User: Which surface of the target, Enhancer of rudimentary homolog from Sporadotrichida, does this nanobody cover?

Target: MNSSVQDRKIAAESNKGHTILLLQFTPDDNSRTFLDYDDIYKCVDGLCQLYEQKLKVSNPGQNEVQYDVNALFQYLDSLKDLGCLVYNANIKGYEPKSREWIKGQIYNSLKGQATQ

Starting nanobody: QVQLQESGGGLVQAGGSLRLSCAASGGTIFNRIMAWFRQAPGKAREFAAGISRFSGETDYEDSVKGRFTISRDNAKNTMYLQMNSLKPEDTAVYYCAAPRASQSELSDDLDDYYYWGKGTQVTVSS

Co-folded model of the target and the binder:
């Protein structure tokens, strides 16, 4: 099966950690959407950009917006629904991840950037 | 307005180590590209090291790979450059820099960087 799939690169293999973000902004079902990213880190960056866009709308005329991690987490908590599907090559499928898992990835990534 | 201030420069013997700091004020750096550039006497300012927005991916100029390590402490709003195995050719003024917050990709082009510190002198003697 896998040995002769095709001449081109296998998309699943080149997209290790591919992440589908699932959102509902408000209680209105029409506010549901999804976005896809190469990995969880790009996905988190996309979430930050969504929050930054909301801040720009709320503060017209500002080119630079400022927020801390607590403000970002409060924004994520304000979403009616938030989760993601993360591709796992070992099972050749997507694993569902919760809002709290996403927040954990953000927290751990930011702490992991510091040098001991 | 983001302001960047470098510290930690000085005189050090070849083979020694030095850690530069870049403290940010007037804005957070936790979700922003940050970079170090350096300017040796008589030369253009050149990229030395950079760190991406959230992923923490790093990039280094070839001559410093394996000797320099860029890092970021988001709680202290401070970026660092650990410089080990220093050589006389590492002598330069080191600048920390950041692009506007909208920049999403790490770049080695100094024209992509909007905010700059004043620089800190590093002198490596033989």

Advisor: It covers a helical face and the neighbouring loop around target Glu64 and Tyr67. Numbering is sequential along each chain, without an antibody scheme. All structures and binding effects here are model predictions, never measurements. Each round mutates the template, the best nanobody so far.

User: What does R53H/A101R do? CDR2's Arg53 forms salt bridges with target Asp45 and Glu52, and the backbone of CDR3's Ala101 hydrogen-bonds to target Glu64.

Advisor: The pair is predicted to diminish binding, and no reliable pose emerges. Shorter, mostly neutral histidine probably cannot keep those salt bridges, though Arg101 may share the blame.

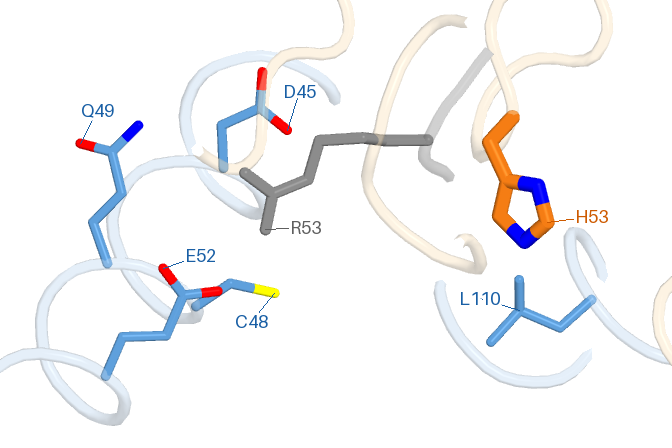
R53H near target Asp45 and Glu52, with the old side chain gray, the new one orange and target residues blue. These views use one predicted model apiece and draw its polar contacts as dashes; a bond that most other predictions lack is treated as absent in the text.

User: And G26S? Gly26, in CDR1, only grazes target Gln66.

Advisor: Predicted binding is reduced, with the placement uncertain. So faint a contact doesn't explain it; perhaps the loop needs glycine's flexibility.

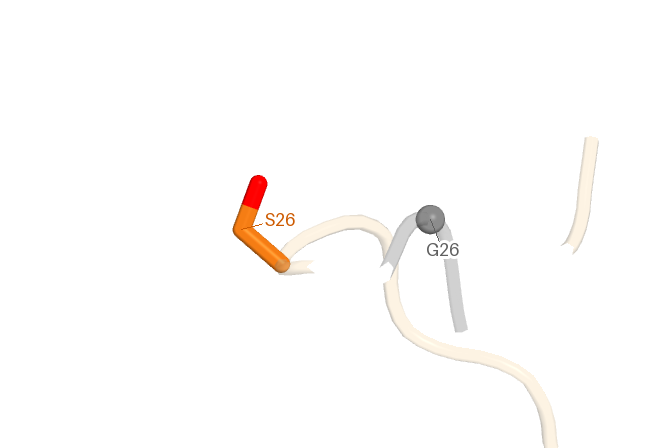
G26S laid onto the template's pose, with no target residue close enough to draw.

User: How about F30Y/N31K/F54I/Y115F? Phe30 rests on target Tyr67, Asp68, Val69 and Leu110, and Phe54 on Val44, Ile106, Ser109 and Leu110. Asn31 hydrogen-bonds to target Glu52 and Tyr67, and Tyr115 to Glu64.

Advisor: This is expected to hurt badly. No dependable pose results, and with packing and hydrogen-bonding groups altered together, no single culprit stands out.

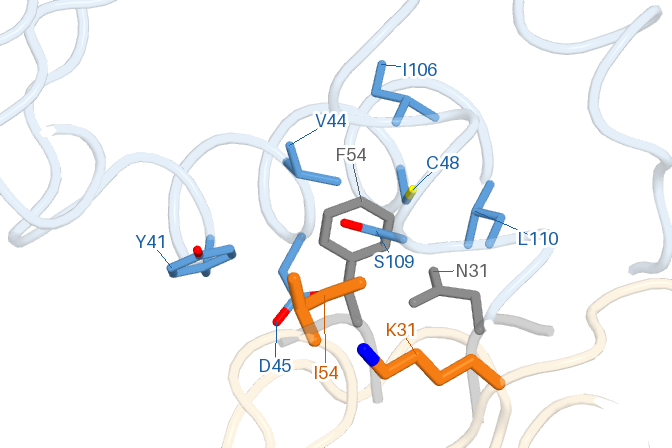
F54I and N31K, with target residues including Val44, Ile106 and Leu110.

User: What about A101L/S102D/D111S/Y114A in CDR3? Only Ala101 has a steady contact, its backbone bond to target Glu64.

Advisor: These are predicted to boost binding, and they enter the template. Leu101 keeps that bond and packs against target Glu52, Glu64 and Val65. Asp102 brushes target Lys56, while Ser111 and Ala114 make no lasting contact. Leucine's larger nonpolar surface plausibly contributes, but it isn't tested alone.

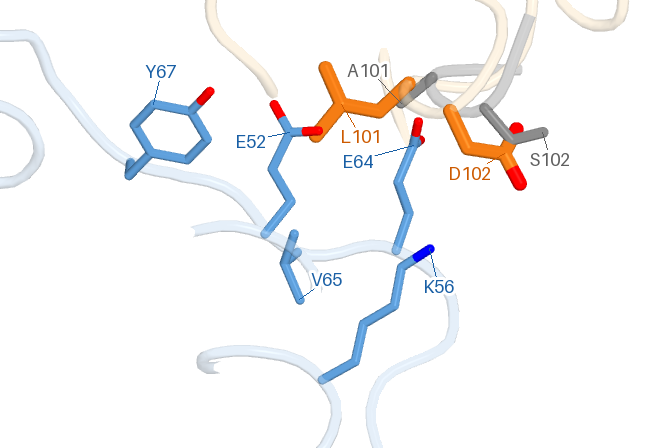
A101L and S102D near target Glu52, Lys56, Glu64, Val65 and Tyr67.

User: Take F30R/R32K/S55W/Y115V. Phe30 occupies its patch around target Val69, Arg32 salt-bridges to target Glu64, Tyr115 hydrogen-bonds to the same glutamate, and Ser55 lies against target Tyr41.

Advisor: Predicted binding is sharply reduced, without a trustworthy pose. Charge in a largely nonpolar patch, a bulky tryptophan or a looser hold on Glu64 could each be responsible.

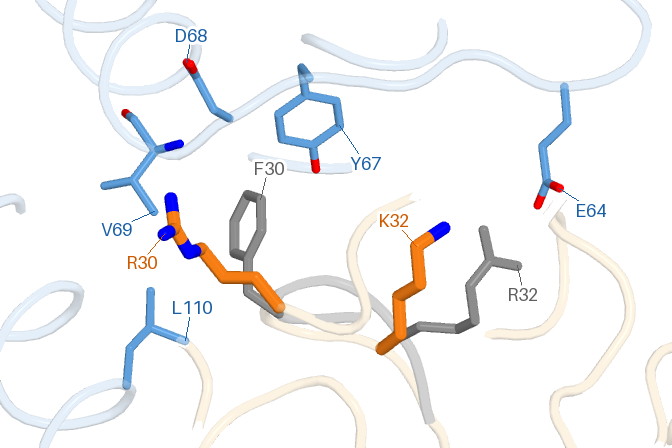
F30R and R32K laid onto the template's pose, near target Glu64, Tyr67, Val69 and Leu110.

User: And T28S/S52R? CDR1's Thr28 skims target Gln66 and Tyr67, and CDR2's Ser52 skims target Gln113.

Advisor: The pair is expected to help and is carried forward. Ser28 also brushes target Asp68, Arg52 still only grazes Gln113, and Leu101 gains packing on target Tyr67. The mutated residues' own contacts explain little, so the effect may be indirect.

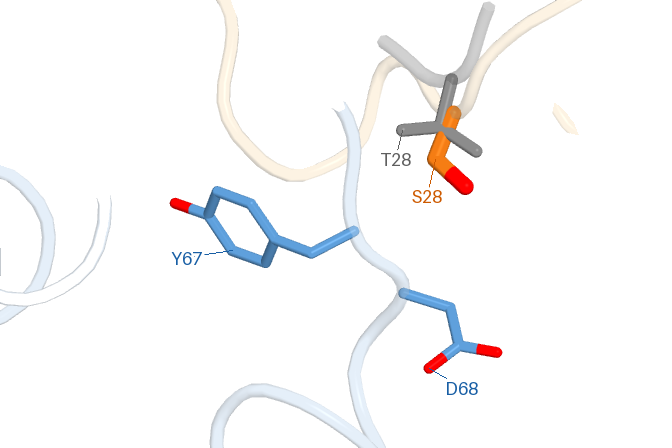
T28S beside target Tyr67 and Asp68.

User: What of I33V? Ile33, in CDR1, has no steady target contact.

Advisor: Predicted binding is essentially unchanged, so the template stays. Valine makes no lasting contact either, and the lost methyl group apparently matters little.

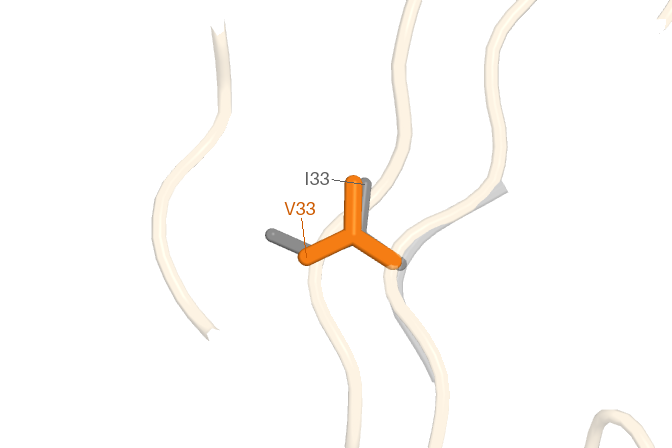
I33V, with no target residue near enough to show.

User: How does S28T/I51W/F54I/R100K fare? Ser28 grazes the target's Tyr67 loop, and Ile51 its Gln116. Phe54 now packs against target Val44, Asp45, Cys48 and Leu110, and Arg100 against target Glu64.

Advisor: It is predicted to diminish binding greatly. Ile54 keeps the other packing but loses Leu110, Trp51 has no steady contact, Lys100 only brushes Asn63 and Glu64, and Thr28 remains peripheral. Isoleucine may be too short to span the helices, though the other mutations could contribute.

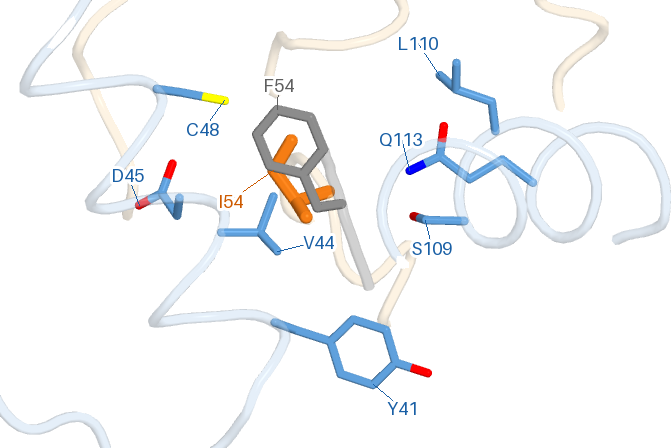
F54I among target residues including Val44, Asp45, Cys48 and Leu110.

User: And S28Y/N31L? Ser28 lightly touches the same loop, while Asn31 packs and hydrogen-bonds with target Tyr67.

Advisor: Expect this to hurt predicted binding severely. The pose is unresolved. Leucine cannot make asparagine's side-chain hydrogen bonds, and tyrosine might crowd the loop.

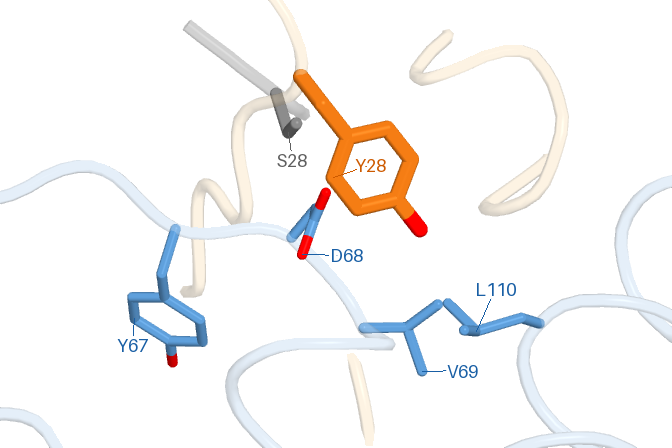
S28Y near target Tyr67, Asp68, Val69 and Leu110.

User: What about P99R? Pro99, in CDR3, makes no lasting target contact.

Advisor: Predicted binding is improved, and Arg99 joins the template. It has no steady contact itself, but Asp102 gains a backbone hydrogen bond with target Glu52, while Leu101 loses Val65. Replacing the rigid proline may let CDR3 settle differently.

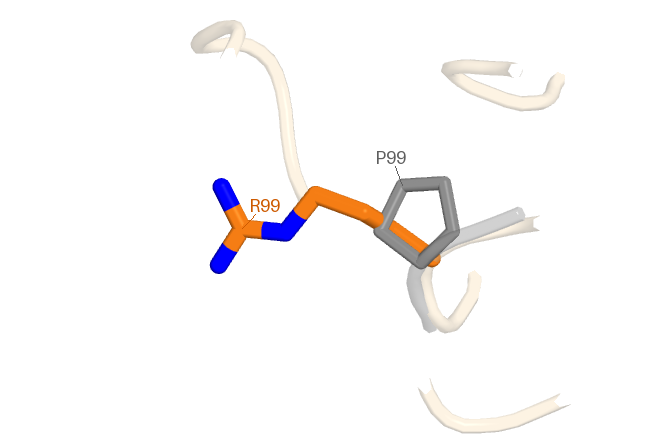
P99R, with no target residue within drawing range.

User: Consider F30L/F54M. Phe30 sits on target Tyr67, Asp68, Val69 and Leu110, and Phe54 on Val44, Asp45, Cys48 and Leu110.

Advisor: A large drop in binding is predicted. Leu30 keeps the same partners, and Met54 leaves Cys48 while reaching Tyr41, Ile106 and Ser109. Elsewhere, Asn31 loses its packing on target Tyr67, and the hydrogen bonds from Arg32 to Gln66 and Arg100 to Asn63 disappear. Flat, rigid rings may seat the nanobody better than merely nonpolar side chains.

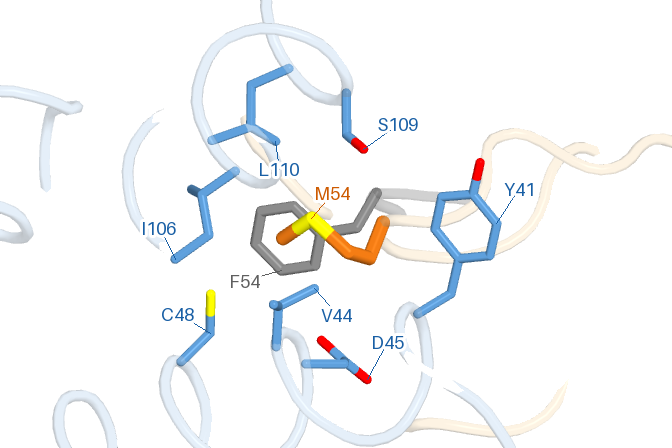
F54M among target residues including Tyr41, Val44, Ile106 and Leu110.

User: And R52Y/F54H/S55A/R100Y? Arg52 is near the target's like-charged Lys42, Phe54 lies across its helices, and Ser55 touches its Tyr41. Arg100 hydrogen-bonds to target Asn63, close to Lys56.

Advisor: The set is expected to hurt a great deal, and yields no credible pose. Polar histidine may suit the Val44 and Leu110 patch poorly, but its effect isn't isolated.

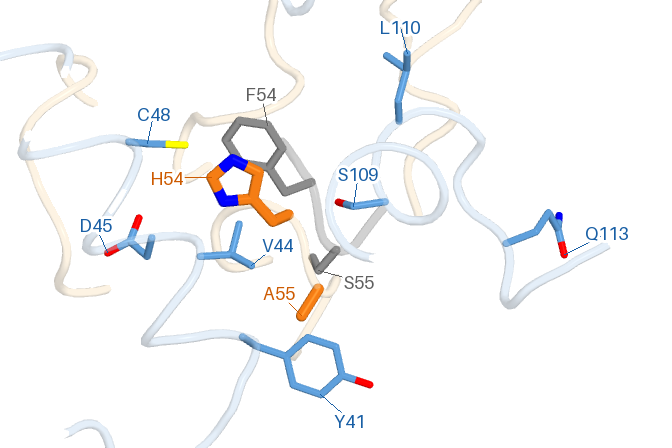
F54H and S55A near target Tyr41, Val44, Cys48 and Leu110.

User: What does S28N/R52S do? Ser28 grazes target Gln66, Tyr67 and Asp68, and Arg52 neighbours target Lys42.

Advisor: It leaves predicted binding about level, so the template stands. Asn28 hydrogen-bonds to Tyr67's backbone, Ser52 skims Gln113, and Arg53 gains a backbone bond there. Meanwhile, Arg100 loses a hydrogen bond to target Asn63, and Asp102 its bond to Glu52. Gains and losses may cancel.

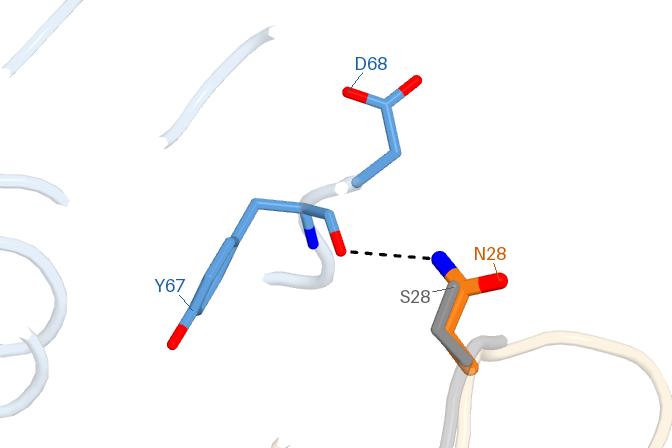
S28N beside target Tyr67 and Asp68.

User: How about S28T/L101A? Ser28 has those same light contacts, and Leu101 packs against target Glu64 and Tyr67.

Advisor: Predicted binding is reduced. Thr28 hydrogen-bonds to Tyr67's backbone, but Ala101 keeps only its backbone bond to Glu64, and the same Arg100 and Asp102 bonds go. Losing leucine's packing is a likely cause, although threonine cannot be excluded.

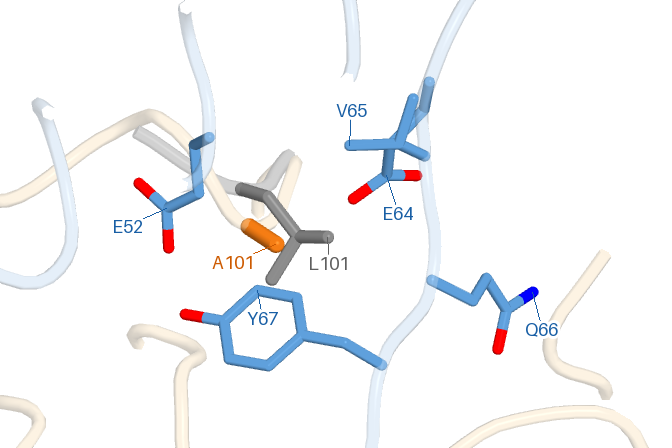
L101A near target Glu52, Glu64, Val65 and Tyr67.

User: And R100S? Arg100 packs and hydrogen-bonds with target Asn63, near the positive Lys56.

Advisor: Predicted binding barely moves, and the template is kept. Ser100 only brushes target Glu64, while Phe54 and Asp102 lose backbone bonds to target Ser109 and Glu52. Relief from repulsion by Lys56 may offset the losses.

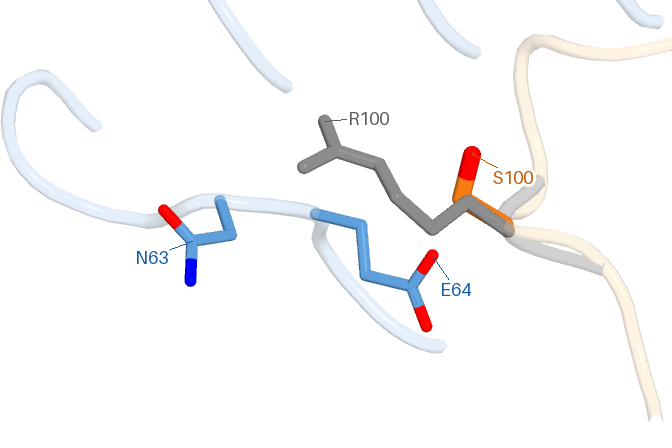
R100S near target Asn63 and Glu64.

User: Which design comes out best, and what does this target want?

Advisor: The best carries T28S/S52R/P99R/A101L/S102D/D111S/Y114A. It has a confidently modelled interface, and its predicted binding is greatly improved over the start.

Final nanobody: QVQLQESGGGLVQAGGSLRLSCAASGGSIFNRIMAWFRQAPGKAREFAAGIRRFSGETDYEDSVKGRFTISRDNAKNTMYLQMNSLKPEDTAVYYCAARRLDQSELSDDLSDYAYWGKGTQVTVSS

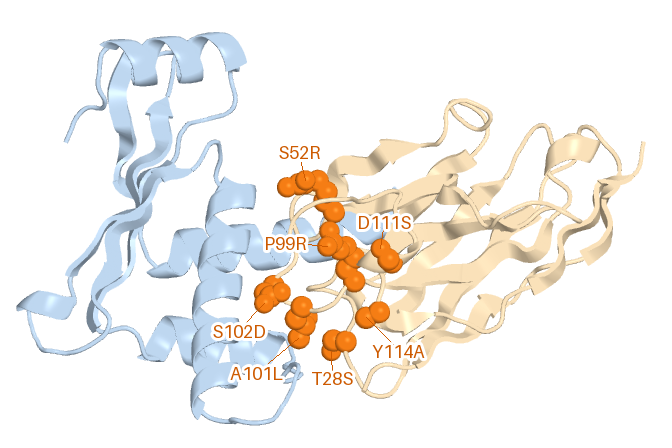
The final complex, with the target pale blue, the nanobody pale orange and side chains differing from the start as orange spheres.

Advisor: The predictions favor nanobody Phe30 against target Tyr67, Val69 and Leu110, and Phe54 against Val44, Cys48 and Leu110. Every variant replacing either ring fares far worse, though always with other mutations present.

Around the rings, they favor keeping Arg53 for the target's acidic Asp45 and Glu52, Arg32 and Tyr115 for Glu64, and Asn31 for Tyr67. Framework Arg72, Asp73 and Asn74 hold the target helix around Gln113, but go untested. In CDR3, a nonpolar Leu101 and arginine in place of Pro99 are preferred.

Nanobody positions 33 and 100 tolerate the smaller valine and serine. The predictions argue against replacing Gly26 with serine and, less certainly, against giving up either ring, Arg53's charge or Asn31's polar side chain.